# Minibinder substitutions against a Pseudomonadota protein acetyllysine N-acetyltransferase

The binder covers a patch of short helices and loops on protein acetyllysine N-acetyltransferase from Pseudomonadota, where exposed nonpolar side chains lie among polar and charged ones. The binder has 67 residues and three helices. All structures and binding effects here are computed and still need testing by experiment.

Target sequence: MLDFYNWRRRNALAAEPNSAHRALARAQARLASMGGRLFLCTQNVDDLHERGGAEAVTHMHGALLRARCTGCGHGFACRGDILRADPCPGCARTGTLRPDIVWFGEMPMHLEAIDARLREADLFVAIGTSGSVYPAAGYVMQARSLGIRTCELNLEPSDNAVLFDEARYGPASGTVPAFLADLGLA

Starting binder: NRFSDEEIRVLRRSVQRAYEQFLRGRAERRARGEASEPGPDALSDDELKEKVIQMYASTVREVLRQQ

Structure prediction before any mutation:
């Protein structure tokens, strides 16, 4: 288990933000300058949104560049491999360190905060959610019940496509920048 | 705010798919001897379904539980 996540962490550190990451970050900054807010919630455990310039990114599946001790709960930044023999910096136990991410069968993080921010929104946009365990149907239905506009940006129509007011299909590197430009945010 | 019949059908389909993914993941871990027991892999089917429902937005959870 640790070897797989050590490999993923190395890959995440080597990856670069793409045009969608950068466009979302620019849109967030532009919206802030106009007195608004872009709340960015992601299932990704990498830091590419942050490295693309986004601030206050909510990671509902946690962060691969953080670790946690299952013995004492101490959390810390971790950019290197985690080995079984590594002691916890908080309690010195060995064999207790894991990536600070949500594993399959564990509850996602920040669900109540995400729900609260959605209820305050004027626009809900789901980006790239096909094939995910992310429960977008619940969020889009909540948005619709509150009269919030909804948009899906995805490679192809998701199973939830009928729920959205608007949709654009294609690679995120094209659809995300184009959508944000049409909103005057790119 | 009432949900349409179509919205409810989509929502139930979403839950079913997520639940099936959780069941498959648990079965694969059990087959490899990597199951988390006690823990999430020890949940009954009903407990697992409730855990899946908890992933959804607060306003729709009661709709899901009434099935």
């Amino acid at each position: 288990m640790l070897d797989f996540y050590n490999w993923r962490r190395r890959n995440a550190l080597a990856a670069e933000p793409n045009s969608a990451h950068r466009a979302l970050a620019r849109a967030q900054a532009r919206l802030a300058s106009m007195g608004g807010r872009l709340f960015l919630c992601t299932q990704n455990v990498d830091d590419l949104h942050e490295r693309g310039g986004a601030e206050a990114v909510t990671h509902m599946h946690g962060a691969l560049l953080r670790a946690r001790c299952t013995g004492c709960g101490h959390g810390f930044a971790c950019r290197g491999d985690i080995l079984r023999a590594d002691p916890c910096p908080g309690c010195a136990r060995t064999g207790t360190l894991r990536p600070d991410i949500v594993w399959f069968g564990e509850m996602p993080m920040h669900l109540e905060a995400i729900d609260a921010r959605l209820r305050e929104a004027d626009l809900f946009v789901a980006i790239g959610t096909s094939g995910s365990v992310y429960p977008a149907a619940g969020y889009v239905m909540q948005a619709r019940s509150l009269g919030i506009r909804t948009c899906e940006l995805n490679l192809e129509p998701s199973d939830n496509a009928v729920l959205f007011d608007e949709a654009r299909y294609g690679p995120a590197s094209g659809t995300v920048p184009a959508f944000l430009a049409d909103l005057g945010l790119a | 705010n009432r949900f349409s019949d179509e919205e409810i059908r989509v929502l139930r389909r979403s839950v079913q798919r997520a639940y099936e993914q959780f069941l498959r993941g648990r079965a694969e871990r059990r087959a490899r001897g990597e199951a988390s027991e006690p823990g999430p892999d020890a949940l009954s089917d009903d407990e697992l379904k409730e855990k899946v429902i908890q992933m959804y937005a607060s306003t729709v959870r009661e709709v899901l539980r009434q099935q």

Each candidate is built on the parent sequence, meaning the best design so far, and compared with it. Substitutions always refer to the binder.

## Asn1→Gln/Gln21→Glu/Tyr56→Trp

This candidate's predicted binding is judged far worse than the parent's. In the parent, Asn1 hydrogen-bonds to the backbone of target Ser145, Gln21 rests on target Val133, and Tyr56 lies against target Pro135. The candidate has no reliable placement, and the loss cannot be assigned to one substitution.

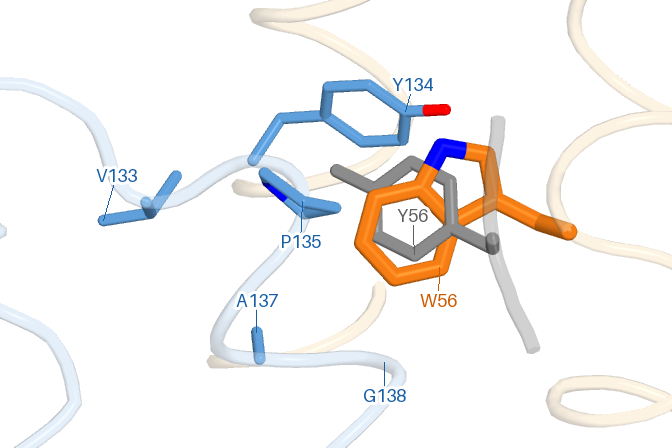
Tyr56→Trp with the old side chain in gray, the new one in orange, and target residues including Tyr134 and Pro135 in blue. These views use one predicted model apiece and draw its polar contacts as dashes; the text follows the consensus of the predictions, so the two can differ.

## Glu34→Arg

According to the prediction, Glu34→Arg makes the binder much worse at holding the target. Glu34 sits in a loop without any lasting target contact, so the contacts do not explain why reversing its charge leaves the docking uncertain.

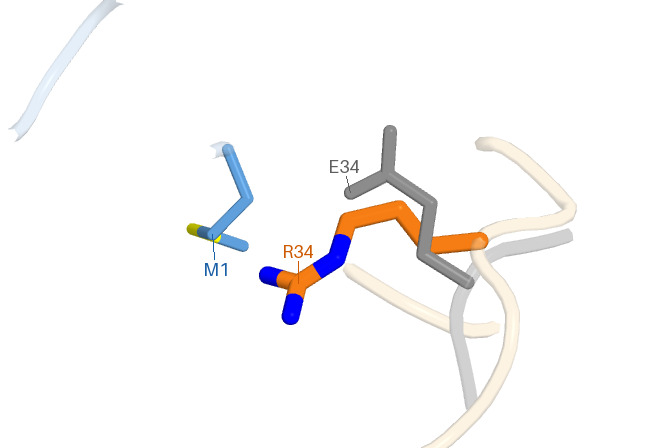
Glu34→Arg overlaid on the parent pose, with target Met1.

## Thr59→Glu

Incorporating Thr59→Glu is expected to reduce affinity. Thr59, in helix 3, touches and hydrogen-bonds to target Gln142. A longer, charged side chain may fit poorly here, although the new complex is too uncertain to show how.

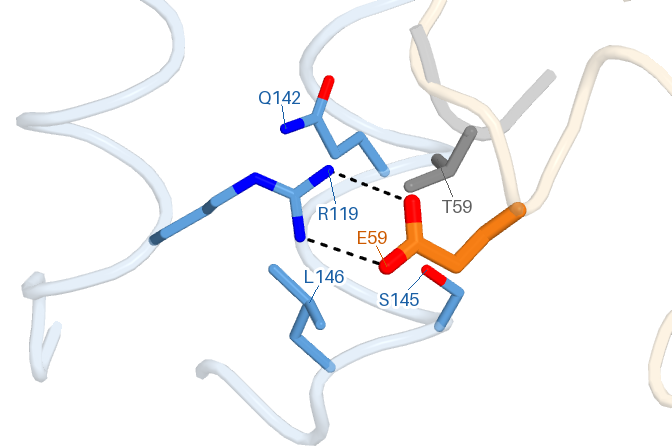
Thr59→Glu with target Arg119, Gln142, Ser145 and Leu146.

## Phe3→Met/Glu6→Leu/Val60→Ile

Predicted binding with these substitutions worsens sharply. The parent sets Phe3 against target Met141 and Ser145, Glu6 against target Val162, and Val60 against target Gly138. Losing the aromatic ring may matter, but the changes come together and yield no dependable structure.

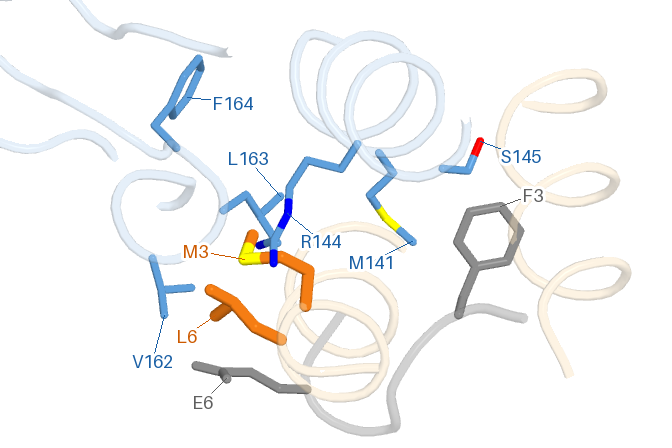
Phe3→Met/Glu6→Leu overlaid on the parent pose, with target Met141, Ser145 and Val162.

## Ser58→Glu

Ser58→Glu weakens modelled binding. The Ser58 residue at the start of helix 3 hydrogen-bonds to target Asp115 and Arg119. Glutamate could crowd this site and repel the aspartate, though its own contacts remain unresolved.

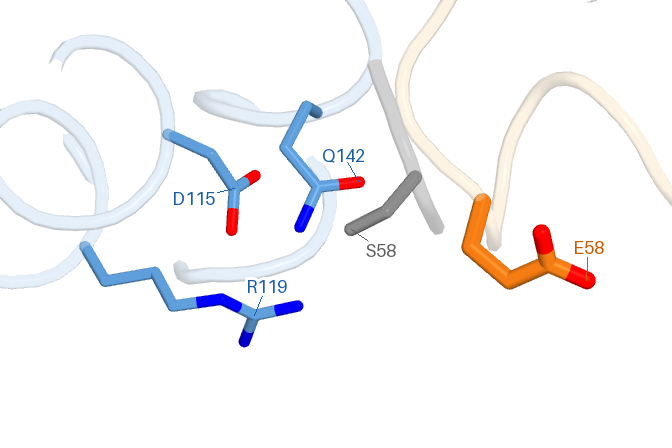
Ser58→Glu with target Asp115, Arg119 and Gln142.

## Arg13→Tyr/Gln21→Lys/Met55→Glu

Set against the parent sequence, this candidate is predicted to bind far worse. Originally, Arg13 grazes target Asp159, Gln21 meets target Val133, and Met55 in helix 2 nestles among target Pro108, Val133 and Pro135. A charge in that nonpolar cluster is plausibly costly, but its effect is not isolated and no clear binding mode emerges.

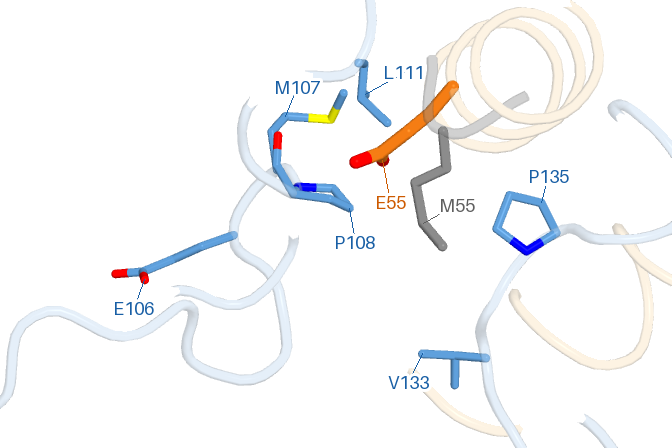
Met55→Glu overlaid on the parent pose, with target Pro108, Val133 and Pro135.

## Asn1→Ser/Glu6→Phe/Glu7→Thr

The prediction has this trio holding the target much less well. Besides changing the partners of target Ser145 and Val162, it removes Glu7, which forms a salt bridge with target Arg144 and leans on target Met141 and Leu163. The new arrangement is uncertain. Threonine cannot supply the salt bridge, which may be part of the cost.

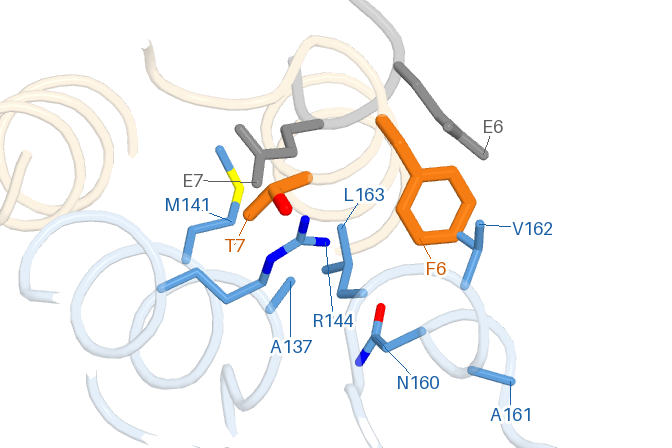
Glu6→Phe/Glu7→Thr overlaid on the parent pose, with target Arg144, Val162 and Leu163.

## Glu34→Val/Gln54→Leu/Arg61→Asn

Incorporating these substitutions is predicted to reduce affinity greatly. Of the original residues, only Gln54 in helix 2 has a steady partner, target Met107. Leucine would ordinarily suit a methionine neighbor, so the contacts leave the loss of a well-defined complex unexplained.

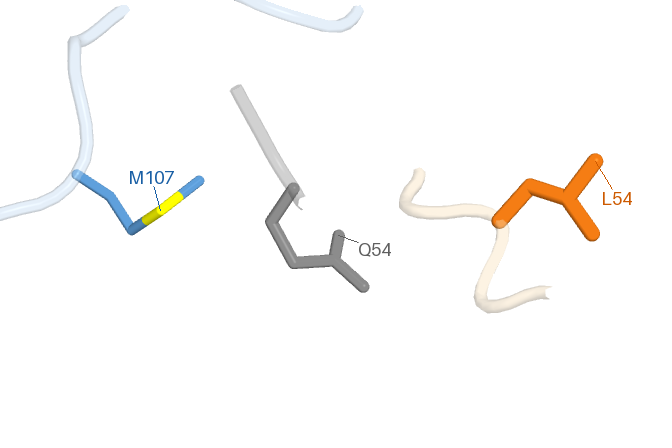
Gln54→Leu overlaid on the parent pose, with target Met107.

## Ala57→Trp

Computed binding with Ala57→Trp worsens. Ala57, in the loop before helix 3, fits against target Tyr139 and Gln142. The bulky indole may not have room there, although the candidate cannot be positioned well enough to tell.

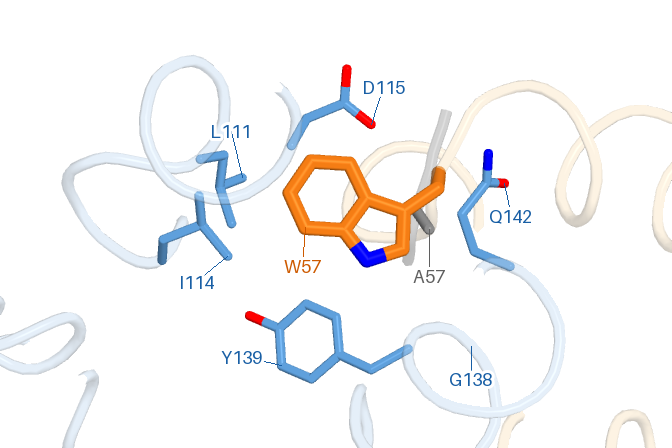
Ala57→Trp with target Leu111, Tyr139 and Gln142.

## Ser14→Glu

Ser14→Glu improves predicted binding. Ser14, in helix 1, only brushes target Ala137. Glu14 extends along target residues Tyr134 to Ala137 and hydrogen-bonds to the backbone of target Ala136 and Ala137. These alanines begin a helix, where exposed amide groups suit a carboxylate, so glutamate probably acts as a helix cap.

Among other shifts, binder Ala18 gains contact with target Tyr134, while binder Gln21 leaves target Val133. This candidate becomes the parent sequence.

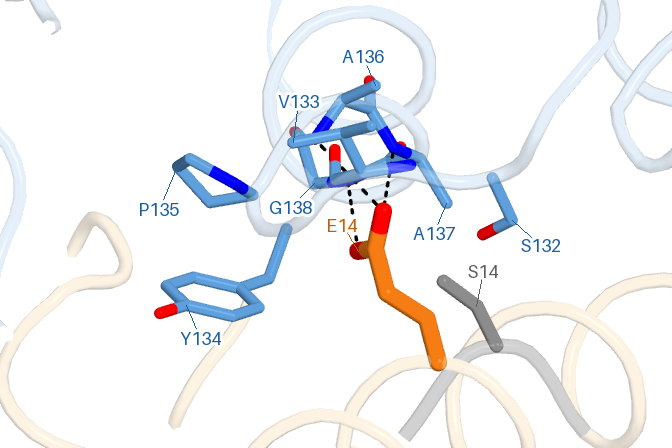
Ser14→Glu with target Tyr134, Pro135, Ala136 and Ala137.

## Glu14→Ala

Compared with the new parent, the Glu14→Ala candidate is judged far worse in predicted binding, and its placement becomes unreliable. A methyl group cannot accept hydrogen bonds from target Ala136 and Ala137, which supports the capping interpretation.

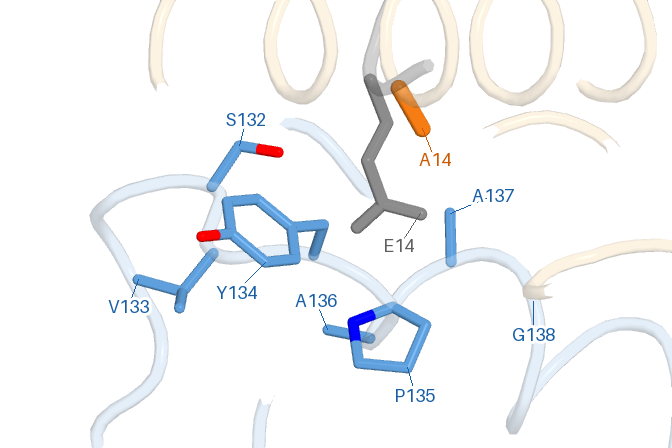
Glu14→Ala overlaid on the parent pose, with target Ser132 through Gly138.

## Glu7→Asp

According to the prediction, Glu7→Asp greatly loosens the binder's hold. Glu7 pairs with target Arg144 while lying against target Val162 and Leu163. Aspartate keeps the charge but is one methylene shorter, so reach appears to matter, though there is no trustworthy structure to confirm it.

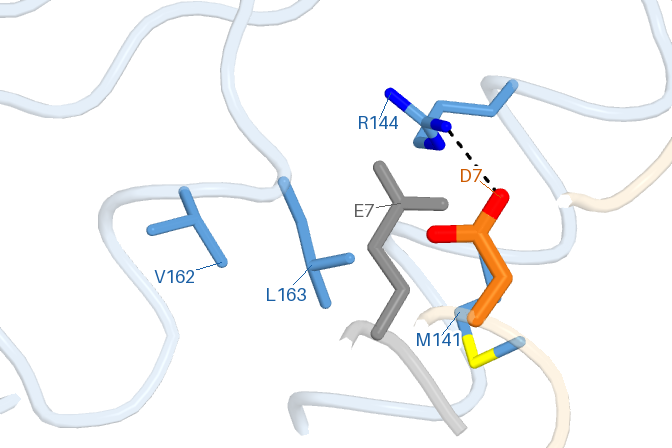
Glu7→Asp with target Met141, Arg144, Val162 and Leu163.

## Phe3→Leu/Glu14→Ala/Glu34→Gln

Incorporating this set is expected to cut affinity sharply. Phe3 contacts target Met141 and Arg144, Glu14 bonds to the target backbone, and Glu34 skims target Met1 and Trp103. The replacements' contacts cannot be established. Glu14→Ala causes a large predicted loss alone, so this says little about the other two.

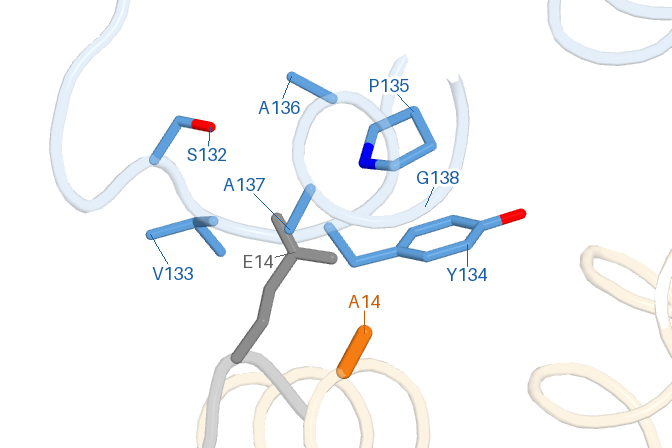
Glu14→Ala with target Tyr134, Ala136 and Ala137.

## Pro40→Val

Modelled binding with Pro40→Val improves. The loop residue Pro40 has no consistent partner in the current parent, whereas Val40 lightly touches target Gly105 and Met107. A less constrained backbone may help the loop settle, since such faint contact explains little alone. Val40 is carried forward.

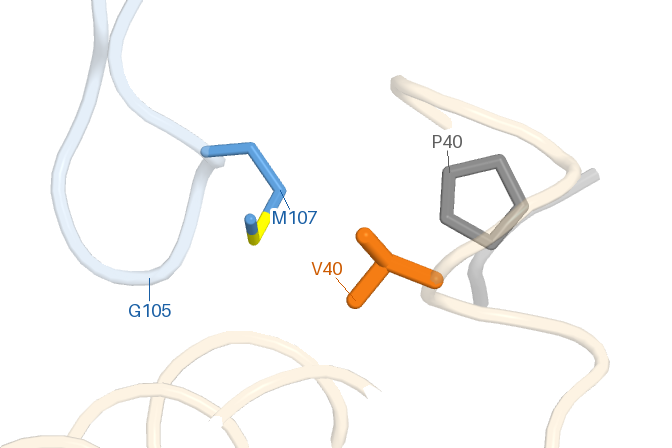
Pro40→Val with target Gly105 and Met107.

## Asn1→Gln/Leu11→Ala/Ala57→Pro

This combination strengthens predicted binding. Gln1 rests on target Arg144 and Ser145, which Asn1 only grazes in the parent. Ala11 keeps leucine's contact with target Met141 but gives up target Ala137. Pro57 retains target Gln142, adds target Gly138 and Tyr139, and may stiffen its loop.

Elsewhere, binder Val10 trades target Leu163 for Val162, and binder Val60 leaves target Gly138. No single substitution can take the credit, and all three enter the parent sequence.

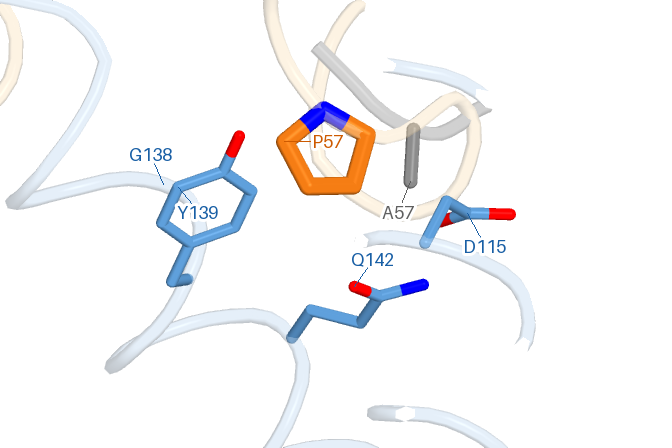
Ala57→Pro with target Asp115, Gly138, Tyr139 and Gln142.

## Arg24→Glu

Weighed against the parent sequence, Arg24→Glu is predicted to bind worse. Arg24, in helix 1, has no persistent target contact, while Glu24 meets target Phe104. However, binder Gln1 loses target Arg144 and Ser145, and binder Phe3 moves from target Arg144 to Ser145. A carboxylate beside an aromatic ring probably offers little to offset these changes. Arg24 stays.

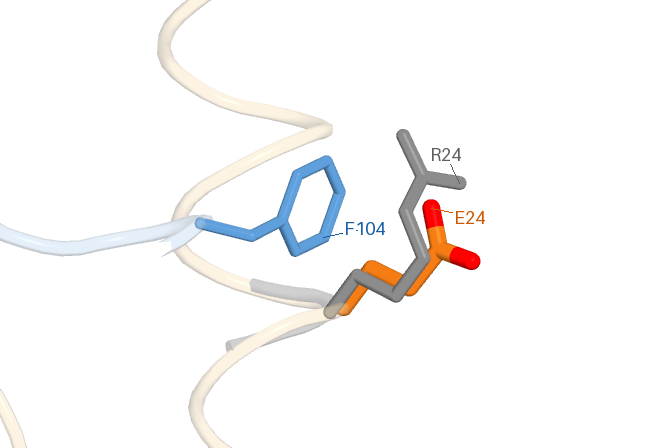
Arg24→Glu with target Phe104.

## Thr59→Asn

According to the prediction, Thr59→Asn makes the binder better at holding the target. In this parent, Thr59 only skims target Arg119, Gln142 and Ser145, and Asn59 has no regular partner, so local contacts do not explain the gain.

The effect may be indirect. Binder Arg29 gains a hydrogen bond to the backbone of target Gly105, and binder Val10 and Glu14 regain target Leu163 and Pro135, respectively. Losses include the salt bridge from binder Arg17 to target Asp159. Asn59 is kept.

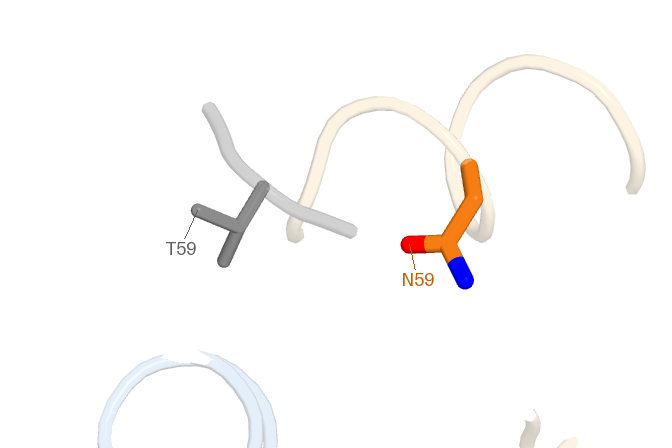
Thr59→Asn with the old binder overlaid on the new pose and no target residue close enough to draw.

## The resulting design

The best design carries Asn1→Gln/Leu11→Ala/Ser14→Glu/Pro40→Val/Ala57→Pro/Thr59→Asn. It is predicted to bind far better than the starting binder, with a confidently modelled interface.

Final binder: QRFSDEEIRVARREVQRAYEQFLRGRAERRARGEASEPGVDALSDDELKEKVIQMYPSNVREVLRQQ

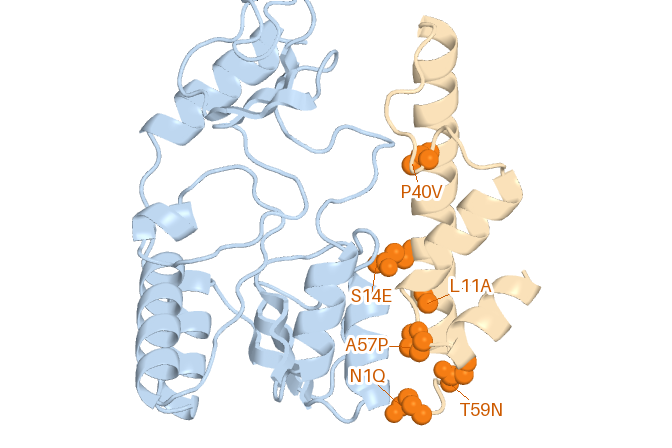
The whole final complex, with the target pale blue, the binder pale orange, and side chains that differ from the start as orange spheres.

The predictions favor two glutamates on binder helix 1. Glu14 bonds to the backbone of target Ala136 and Ala137 and, in the final complex, to target Ser132. Glu7 reaches target Arg144 while touching target Val162 and Leu163. Shorter side chains fare worse at both positions.

Around these anchors, the favored design presents mostly nonpolar side chains, though most are not tested individually. Binder Phe3, Ala11, Pro57 and Val60 surround target Met141. Binder Ala18, Phe22, Val52, Met55 and Tyr56 gather around target Tyr134, and binder Val40 meets target Met107.

Near the start of binder helix 3, the predictions favor compact, uncharged residues: alanine or proline at 57, serine at 58 and asparagine at 59. They argue against tryptophan at 57, glutamate at 58 or 59, and the charge reversals Arg24→Glu and Glu34→Arg.